# An antibody Fv against a bacterial DUF2132 protein

The starting design was an antibody Fv of 227 residues, modelled against a bacterial DUF2132 domain-containing protein. All structures and binding outcomes here were computer predictions rather than measurements.

Target: MISKDPKKDGLAGRVTKLKDSEQRNNPLHGVRLDAILEELVAKLGWEELGKKINIRSFNYDPSIKSSLAFLRKTPWAREKVEQLYLRVIKK

Starting design: VH: QVQLVQSGAEVKKPGASVKVSCKASGYTFTDYFIHWVRQAPGQGLEWMGIINPGSGYTKYNEKFKGKATMTSDTSASTAYMELSSLRSDDTAVYYCARGKRNYFHPLDYWGQGTTVTVSS VL: DIVMTQSPSTLSASVGDRVTITCKASQSIYDYLAWYQQKPGKAPKLLISDASTLRSGVPSRFSGSGSGTEFTLTISSLQPDDFATYFCQQFFSSPETFGQGTKLEIK

Modelled complex:
């Protein structure tokens, strides 16, 4: 039985990306925001990340800690980061 | 009371350099970025960049890379901006201002400005 | 770079008039916009942060509105002290950028 949110259906347990029939799957299900940010920084570095998502948080003395604090409070910024992760990491 | 006090006006010849100071008081100097903004005569405002006095981190507007060098001395609560290889079009008023380090804050306090005049 | 375009560049008005100054951003800056007032020979002074938040000590005849790409500064009834140049500024992304300014002159 999975989380009580958005899905539905008849299924149970934690979903590996393809282990349960997939509703409109969230490709980031089970992926923590801190892991997303750490992978992006590891792959791109802060300079390239700040060019691709040009917000002060990534360009003014950035750190994982300060950026996570900002992203957790700021849904539009989190969405930009998640979309970049899907483009860069997933394919 | 928060205050940013800048060094006095400077008259320089082309090719020289100048170092402007910005002494902060009334707050914890390392909690704020110091921004530098210039205003040529009769013109608008241009953002030049920032320094984090706590770490020495700087970020420059690309337009001013190679022209400006920003430093600070935390023991003196003072930020500095040096302009090198001065030309006549560097004639402007140069302001320091503070912005809180947690992001998305405007420039809430400004220095009085330092006029730099470059003439033959 | 995000371009901030103010209009009008110059505005002539009389004491008691209601005036509106517009600032347009070349891309969304959400509400990360400030307004400054500058008098000749003086540093800019912060009036409004976050598009609409009046700074303490600024008269209530000043107001700001907007989000995304279009913002306004309104002075509901001009006073003699309000004749100055006004700048908008985005503090959303680097480099931070200012509008070119609006000079508010007495008629």
């Amino acid at each position: 039985m999975i989380s009580k949110d958005p899905k539905k259906d008849g299924l149970a347990g934690r979903v590996t990306k393809l282990k349960d029939s997939e509703q409109r799957n969230n490709p980031l299900h089970g992926v923590r925001l801190d892991a997303i940010l750490e992978e992006l920084v590891a792959k791109l570095g802060w300079e390239e990340l700040g060019k691709k998502i040009n917000i002060r948080s990534f360009n003014y003395d950035p750190s994982i800690k300060s950026s996570l604090a900002f992203l957790r409070k700021t849904p539009w910024a989190r969405e930009k980061v998640e979309q970049l992760y899907l483009r860069v990491i997933k394919k | 009371q928060v205050q940013l006090v800048q060094s006095g006006a400077e008259v320089k010849k082309p090719g020289a350099s100048v170092k402007v100071s910005c002494k902060a008081s009334g707050y914890t100097f390392t909690d704020y970025f110091i921004h530098w903004v210039r205003q040529a005569p009769g013109q608008g405002l241009e953002w030049m960049g920032i320094i984090n006095p706590g770490s020495g981190y700087t970020k420059y507007n690309e337009k001013f890379k190679g022209k400006a060098t920003m430093t600070s001395d935390t023991s003196a609560s003072t930020a500095y901006m040096e302009l090198s290889s001065l030309r006549s079009d560097d004639t402007a008023v140069y302001y320091c201002a503070r912005g809180k380090r947690n992001y998305f804050h405007p420039l809430d306090y400004w220095g009085q400005g330092t006029t730099v005049t470059v003439s033959s | 770079d995000i371009v901030m375009t103010q209009s009008p560049s110059t505005l002539s008005a009389s004491v008691g008039d209601r005036v509106t100054i517009t600032c347009k951003a070349s891309q969304s800056i959400y509400d990360y916009l400030a307004w400054y007032q500058q008098k000749p020979g003086k540093a800019p002074k912060l009036l409004i942060s976050d598009a609409s938040t009046l700074r303490s000590g600024v008269p209530s005849r000043f107001s700001g509105s907007g989000s995304g790409t279009e913002f306004t500064l309104t002075i509901s009834s001009l006073q003699p002290d309000d004749f100055a140049t006004y700048f908008c500024q985005q503090f959303f992304s680097s480099p931070e950028t200012f509008g070119q300014g609006t000079k508010l002159e007495i008629k």

Numbering runs sequentially along each chain, and antibody residues are marked heavy or light.

Heavy F33, W47 and I50 gathered around target Y60, while heavy N52 and S55 hydrogen-bonded to target D61 in the same loop. Target R56, on a helix, formed a salt bridge with light E96 and hydrogen bonds with the backbones of CDR-H3 and CDR-L3. Light Y30, Y32 and F92 lay against target W76, and heavy F104 against target F70. Each mutant was built on, and compared with, the best design so far, called the working design.

## The surfaces around target Y60 and W76

The mutant with heavy F33W and heavy Y103M, modelled with the target, was seemingly a weaker binder. Heavy F33 in CDR-H1 had rested on target Y60, while heavy Y103 in CDR-H3 only grazed target R56. Tryptophan may have crowded Y60, but there was no reliable pose to show this.

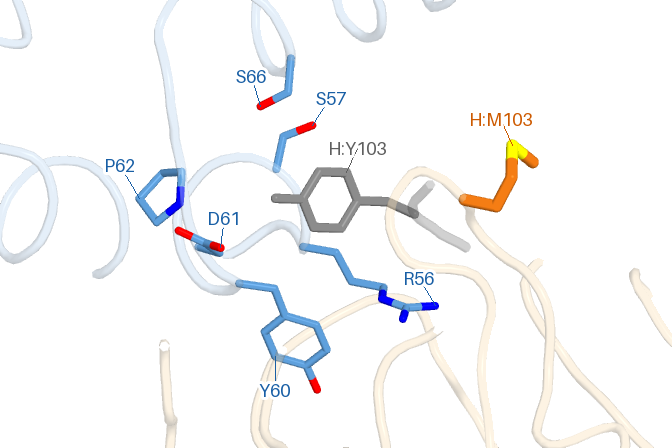
Heavy Y103M with target R56, S57, Y60, D61, P62 and S66, showing the old side chain in gray, the new in orange and target residues in blue. Throughout, dashed lines are the polar contacts of just the one model drawn; the discussion ignores those that don't recur across predictions.

As a variant of the working design, light Y30K with light S94Q was predicted to bind more weakly. Light Y30 had touched target W76, and light S94 had met target N54 and Y60. The mutant could not be placed confidently, so neither change could be singled out.

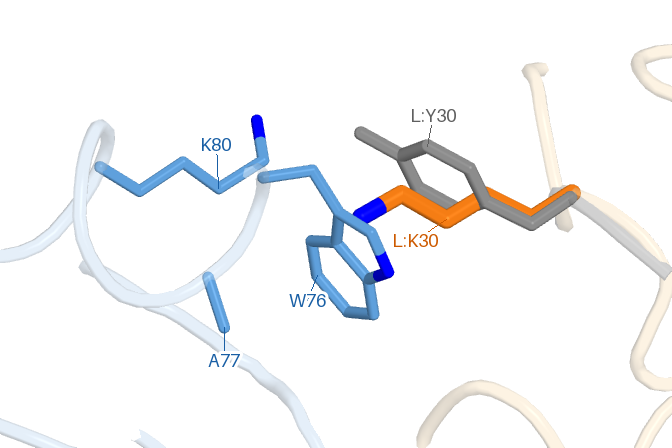
Light Y30K, laid onto the earlier design's pose, with target W76, A77 and K80.

Engineered into the working design, light F92L tightened predicted binding and was carried forward. This CDR-L3 position kept its backbone hydrogen bond with target R56 and its contact with W76, but left I55. Light S93 gained a hydrogen bond to the target N54 backbone, while heavy Y57 lost one to the target D61 backbone. The smaller hydrophobic side chain perhaps let the loop settle better.

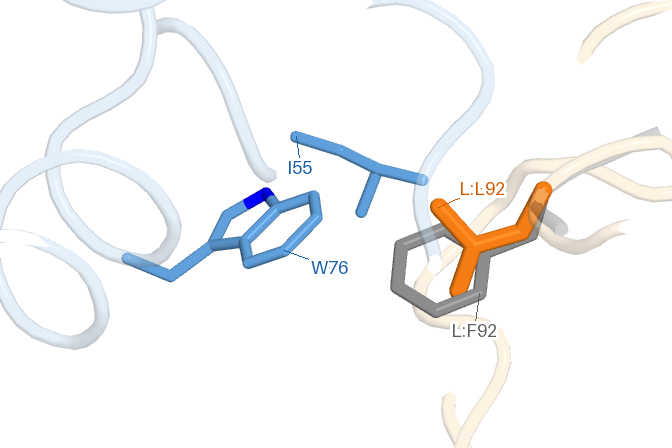
Light F92L with target I55 and W76, the old binder laid onto the new pose.

The mutant with heavy Y103F and light D31F seemed about as good a binder in the model and was not kept. Heavy Y103, by then against target K4, became a phenylalanine that only brushed target K73. Light position 31 made no lasting contact either way, so little appeared to be at stake.

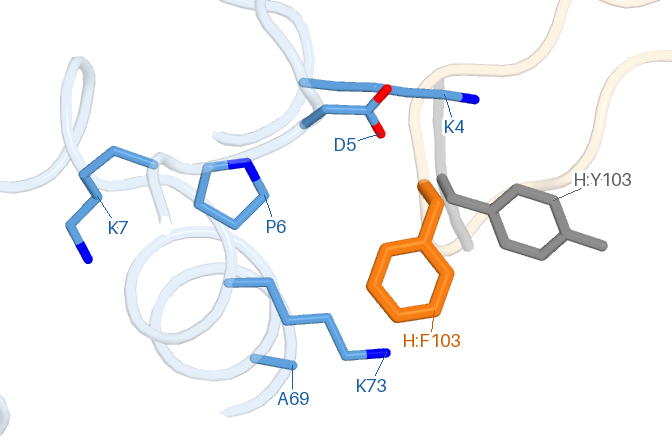
Heavy Y103F with target K4, D5, P6, K7, A69 and K73.

The variant carrying heavy F33Y and light Y32F was predicted to be a far weaker binder. It added a hydroxyl to the ring beside target Y60 and D61 and removed one from the ring beside target W76. No dependable pose emerged to explain so large an effect.

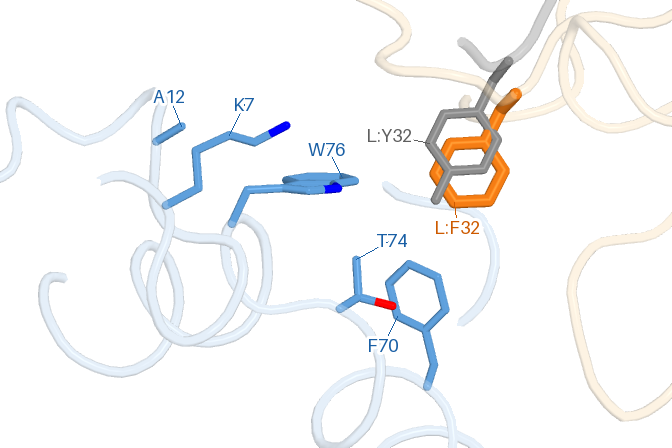
Light Y32F with target K7, A12, F70, T74 and W76.

## The heavy-chain loops and their light-chain neighbours

Introduced together, heavy Y57N and heavy F104D strengthened predicted binding, and both entered the working design. In CDR-H2, heavy Y57 had spread over target Y60, D61 and P62 and bonded to the N59 backbone. Asparagine concentrated on D61, touching it and hydrogen-bonding to it. In CDR-H3, heavy F104 had lain against target K7, I55, R56 and F70, whereas aspartate formed a salt bridge with target K73.

The pose shifted, bringing heavy N52 against target D61 and heavy Y103 against target S66, with a hydrogen bond from that tyrosine to the target Y60 backbone. Better polar pairing and a better seated tyrosine may both have helped, though neither change was tested alone.

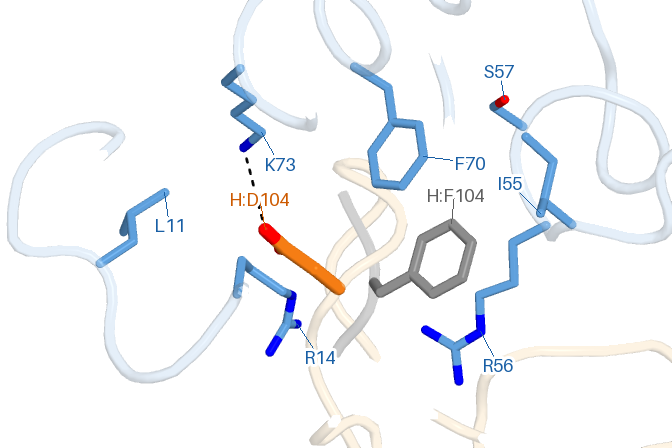
Heavy F104D with target L11, R14, I55, R56, S57, F70 and K73.

Modelled in the complex, the mutant with heavy K59T and light D50N appeared to bind about equally and was set aside. Heavy K59 had hydrogen-bonded to target N59 and touched N59 and Y60. Threonine bonded to the N59 backbone and still reached Y60, apparently a fair exchange. Light position 50, in CDR-L2, had no steady partner before or after.

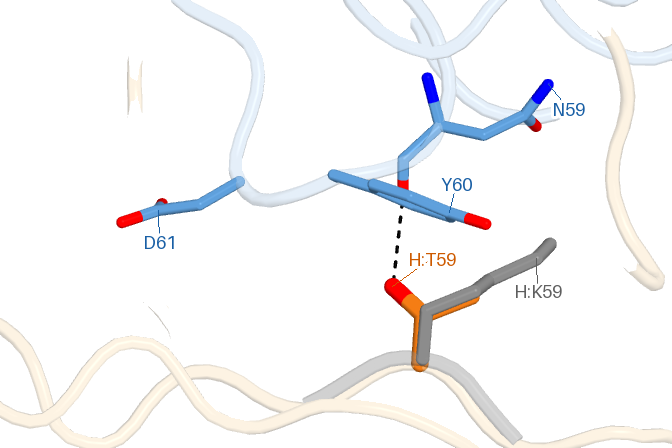
Heavy K59T with target N59, Y60 and D61.

As a variant of the working design, heavy Y103L with light Y32Q was computed to be a much weaker binder. Heavy Y103 had covered target R56, S57, S66 and F70 and hydrogen-bonded to Y60 and S66, but leucine offered only a backbone bond to R56. Heavy K59 and H105 also lost hydrogen bonds. Light Q32 still touched target W76, which suggested that much of the cost lay in the heavy chain.

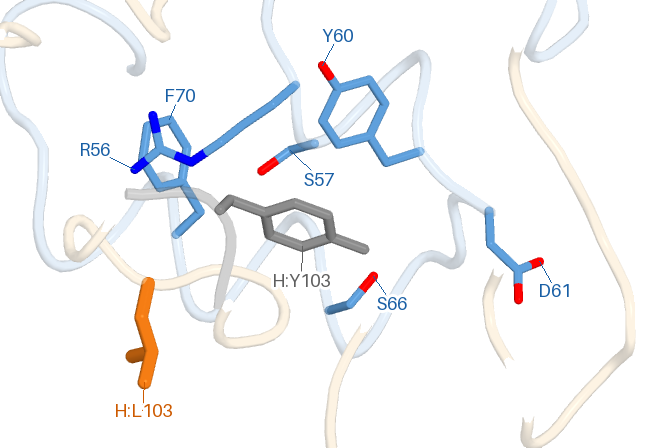
Heavy Y103L with target R56, S57, Y60, D61, S66 and F70.

## CDR-L3 and the site around target R56

Built into the working design, heavy H35Q and light S93Y loosened predicted binding. Light S93 had hydrogen-bonded to the target N54 backbone, whereas tyrosine lay against N54 and I55 without that bond. Heavy position 35 stayed at the fringe of target R56. The pose moved and light F91 lost its packing against R56, possibly to accommodate the added bulk.

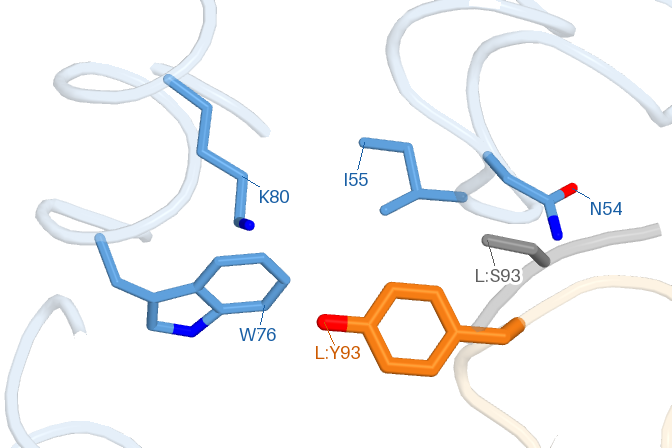
Light S93Y with target N54, I55, W76 and K80.

The mutant with heavy Y103F and light F91Y was, in the model, a weaker binder. Without its hydroxyl, heavy position 103 lost its hydrogen bonds and merely skimmed target R56 and F70. Light Y91 kept the backbone bond to R56 but no longer pressed against it. Heavy Y103F had been tolerated in an earlier pair, so the hydroxyl may have mattered only once the ring sat beside target S66.

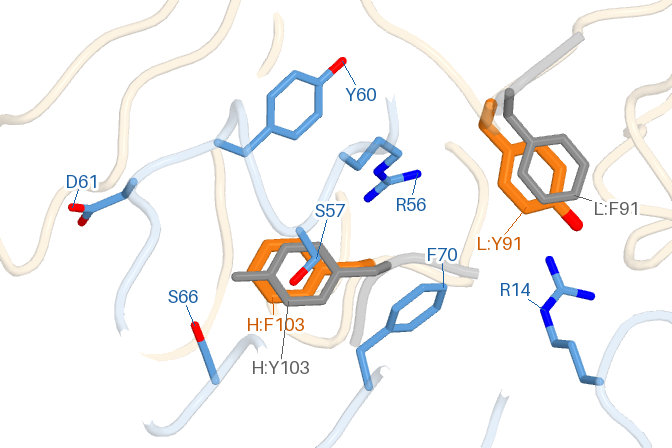
Heavy Y103F and light F91Y with target R14, R56, S57, Y60, D61, S66 and F70.

The variant combining light S93H and light E96F was predicted to bind far more weakly. Light S93 had bonded to target N54, while light E96 had paired with target R56 and hydrogen-bonded to Y60. The pose was uncertain, but phenylalanine could supply neither of the glutamate's polar interactions.

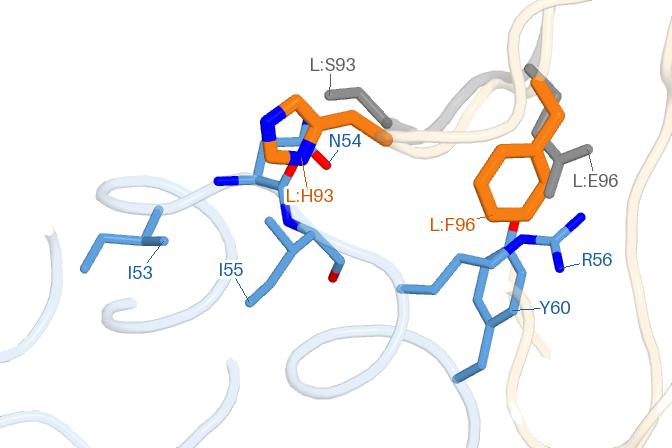
Light S93H and light E96F, laid onto the earlier design's pose, with target I53, N54, I55, R56 and Y60.

Engineered into the working design, light Y30I and light F91E roughly preserved predicted binding and were not retained. Isoleucine still met target W76. Glutamate kept the backbone bond to target R56 and replaced ring packing with a salt bridge. Heavy R101 gained a salt bridge to target D61, but heavy Y103 lost its hydrogen bonds, so gains and losses may have cancelled.

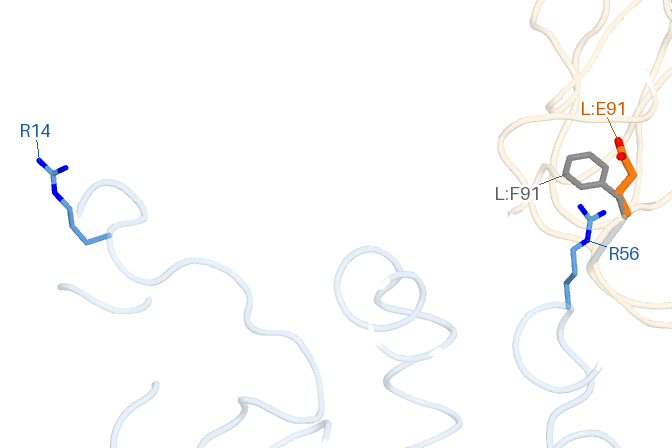
Light F91E with target R14 and R56.

Modelled with the target, the mutant with heavy H35W and heavy Y103V was seemingly a far weaker binder. Tryptophan pressed on target R56, which histidine had hardly reached, while valine replaced the tyrosine's broad contacts with just a backbone bond to R56. In the shifted pose, heavy D104 lost its salt bridge and light L92 its backbone bond. New contacts, including a salt bridge from light D50 to target K7, apparently did not compensate.

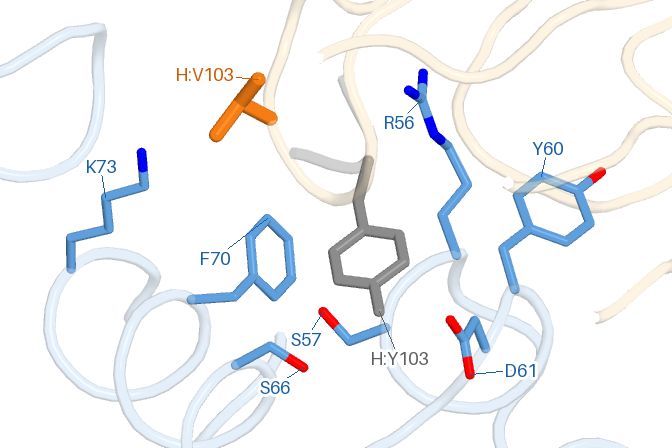
Heavy Y103V with target R56, S57, Y60, D61, S66, F70 and K73.

As a lone change to the working design, light E96S gave a far weaker predicted binder. No trustworthy pose was obtained, but this mutant isolated the glutamate that had engaged target R56 and Y60. Serine, short and uncharged, could not form the salt bridge and probably left the arginine's charge unbalanced.

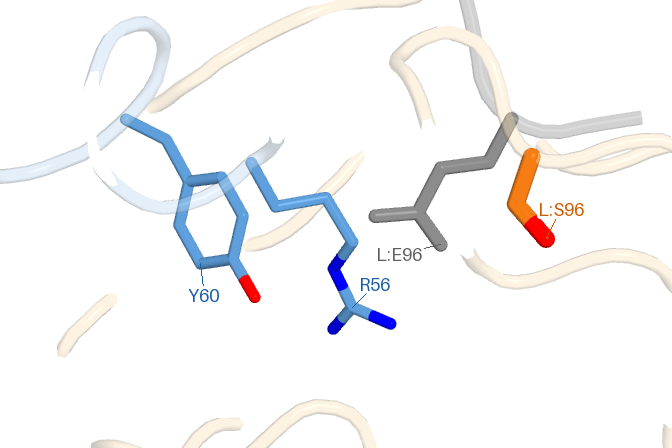
Light E96S with target R56 and Y60.

## CDR-L1, CDR-H1 and the adjoining loops

Placed in the working design, light Y32W and light L92M greatly loosened predicted binding. Both positions still touched target W76, tryptophan also reached target F70, and methionine kept the backbone bond with target R56. The contacts did not explain the loss.

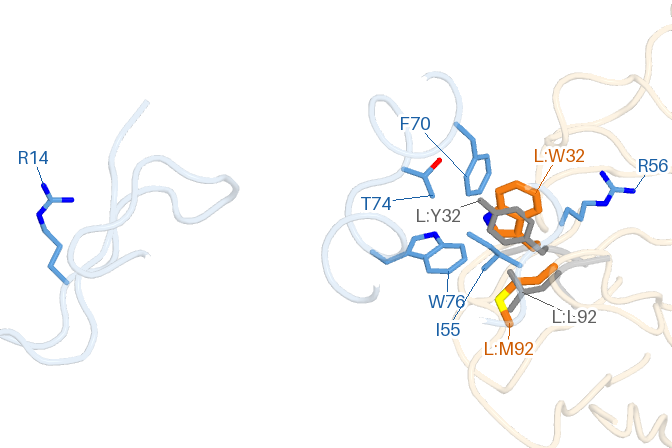
Light L92M and light Y32W with target R14, I55, R56, F70, T74 and W76.

The mutant with heavy Y103S and light Y32A appeared in the model to be a much weaker binder. Small side chains replaced one ring lying across target R56, S57, S66 and F70 and another against target W76. Lost packing was a plausible cause, although the complex could not be modelled with confidence.

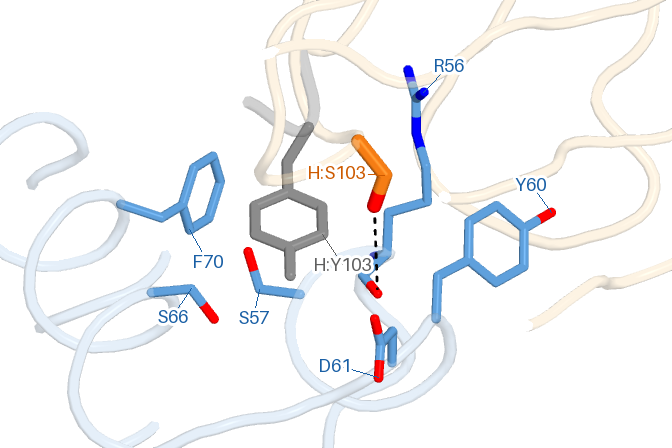
Heavy Y103S with target R56, S57, Y60, D61, S66 and F70.

As a variant of the working design, heavy F33Y alone was predicted to be a weaker binder. The ring stayed on target Y60 and gained a hydrogen bond to its backbone, while heavy Y103 lost its own bond to that backbone. The tyrosines may have competed for the same partner, so the new bond brought no net benefit.

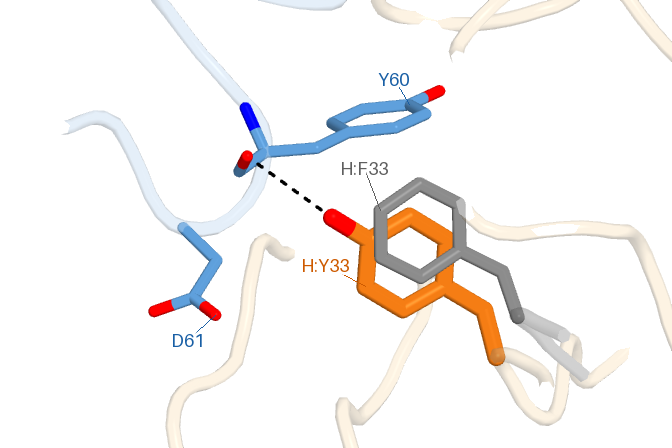
Heavy F33Y with target Y60 and D61.

Engineered into the working design, heavy G99A and light D31N greatly tightened predicted binding and were kept. Neither position had made steady contact before. Now heavy A99 brushed target R56, light N31 rested against target K7, and the shifted pose brought heavy D104 onto target F70. Alanine may have stiffened CDR-H3, and the neutral amide may have fitted better at the edge of the interface, but their contributions were not separated.

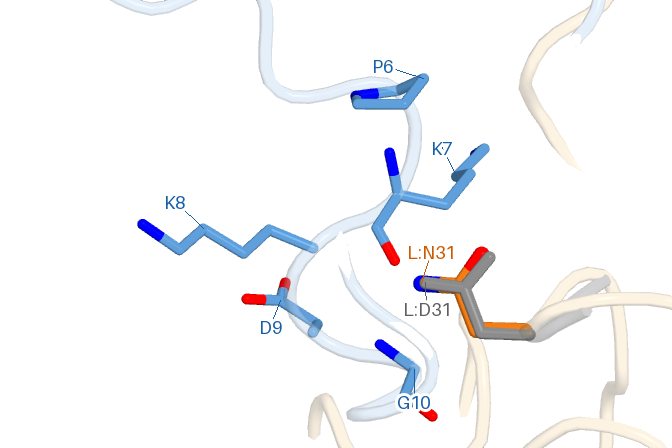
Light D31N with target P6, K7, K8, D9 and G10, the old binder laid onto the new pose.

## The whole interface

The best design carried heavy Y57N, G99A and F104D with light D31N and F92L. It was predicted to bind far better than the start, and its interface was modelled with confidence.

Final design: VH: QVQLVQSGAEVKKPGASVKVSCKASGYTFTDYFIHWVRQAPGQGLEWMGIINPGSGNTKYNEKFKGKATMTSDTSASTAYMELSSLRSDDTAVYYCARAKRNYDHPLDYWGQGTTVTVSS VL: DIVMTQSPSTLSASVGDRVTITCKASQSIYNYLAWYQQKPGKAPKLLISDASTLRSGVPSRFSGSGSGTEFTLTISSLQPDDFATYFCQQFLSSPETFGQGTKLEIK

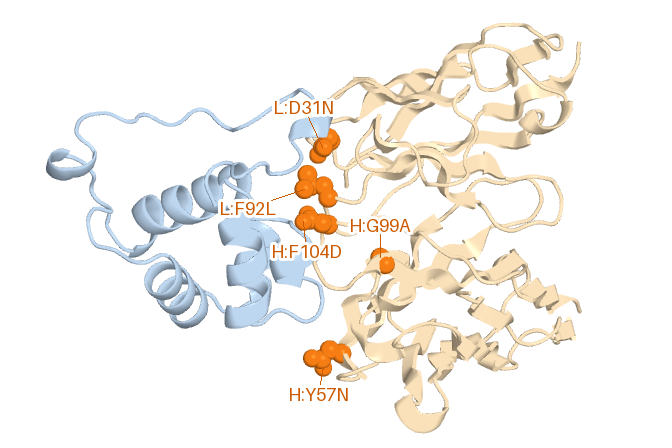
The final complex, with the target pale blue, the binder pale orange and side chains differing from the start as orange spheres.

The predictions favored a binder that enclosed target R56 and Y60. The clearest preferences, each tested by a single change, were glutamate over serine at light 96 and phenylalanine over tyrosine at heavy 33. Backbone hydrogen bonds from light 91, light 92 and heavy 105 also held target R56. Tyrosine suited heavy 103, where its ring and hydroxyl could supply both packing and hydrogen bonding, although it was only ever changed as part of a pair.

Around that centre, the favored design offered small polar side chains at heavy 52, 55 and 57 to target D61, aspartate at heavy 104 to target K73, and light Y32 and L92 to target W76. Alanine at heavy 99 and asparagine at light 31 were favored together.

The predictions argued against removing the charge at light 96 or enlarging heavy 33. Less directly, they disfavored shrinking heavy 103 or replacing light Y32, light S93 or heavy H35. Extra bulk or an extra hydrogen bond did not reliably improve predicted binding, particularly when contacts around target R56 and Y60 were lost in exchange.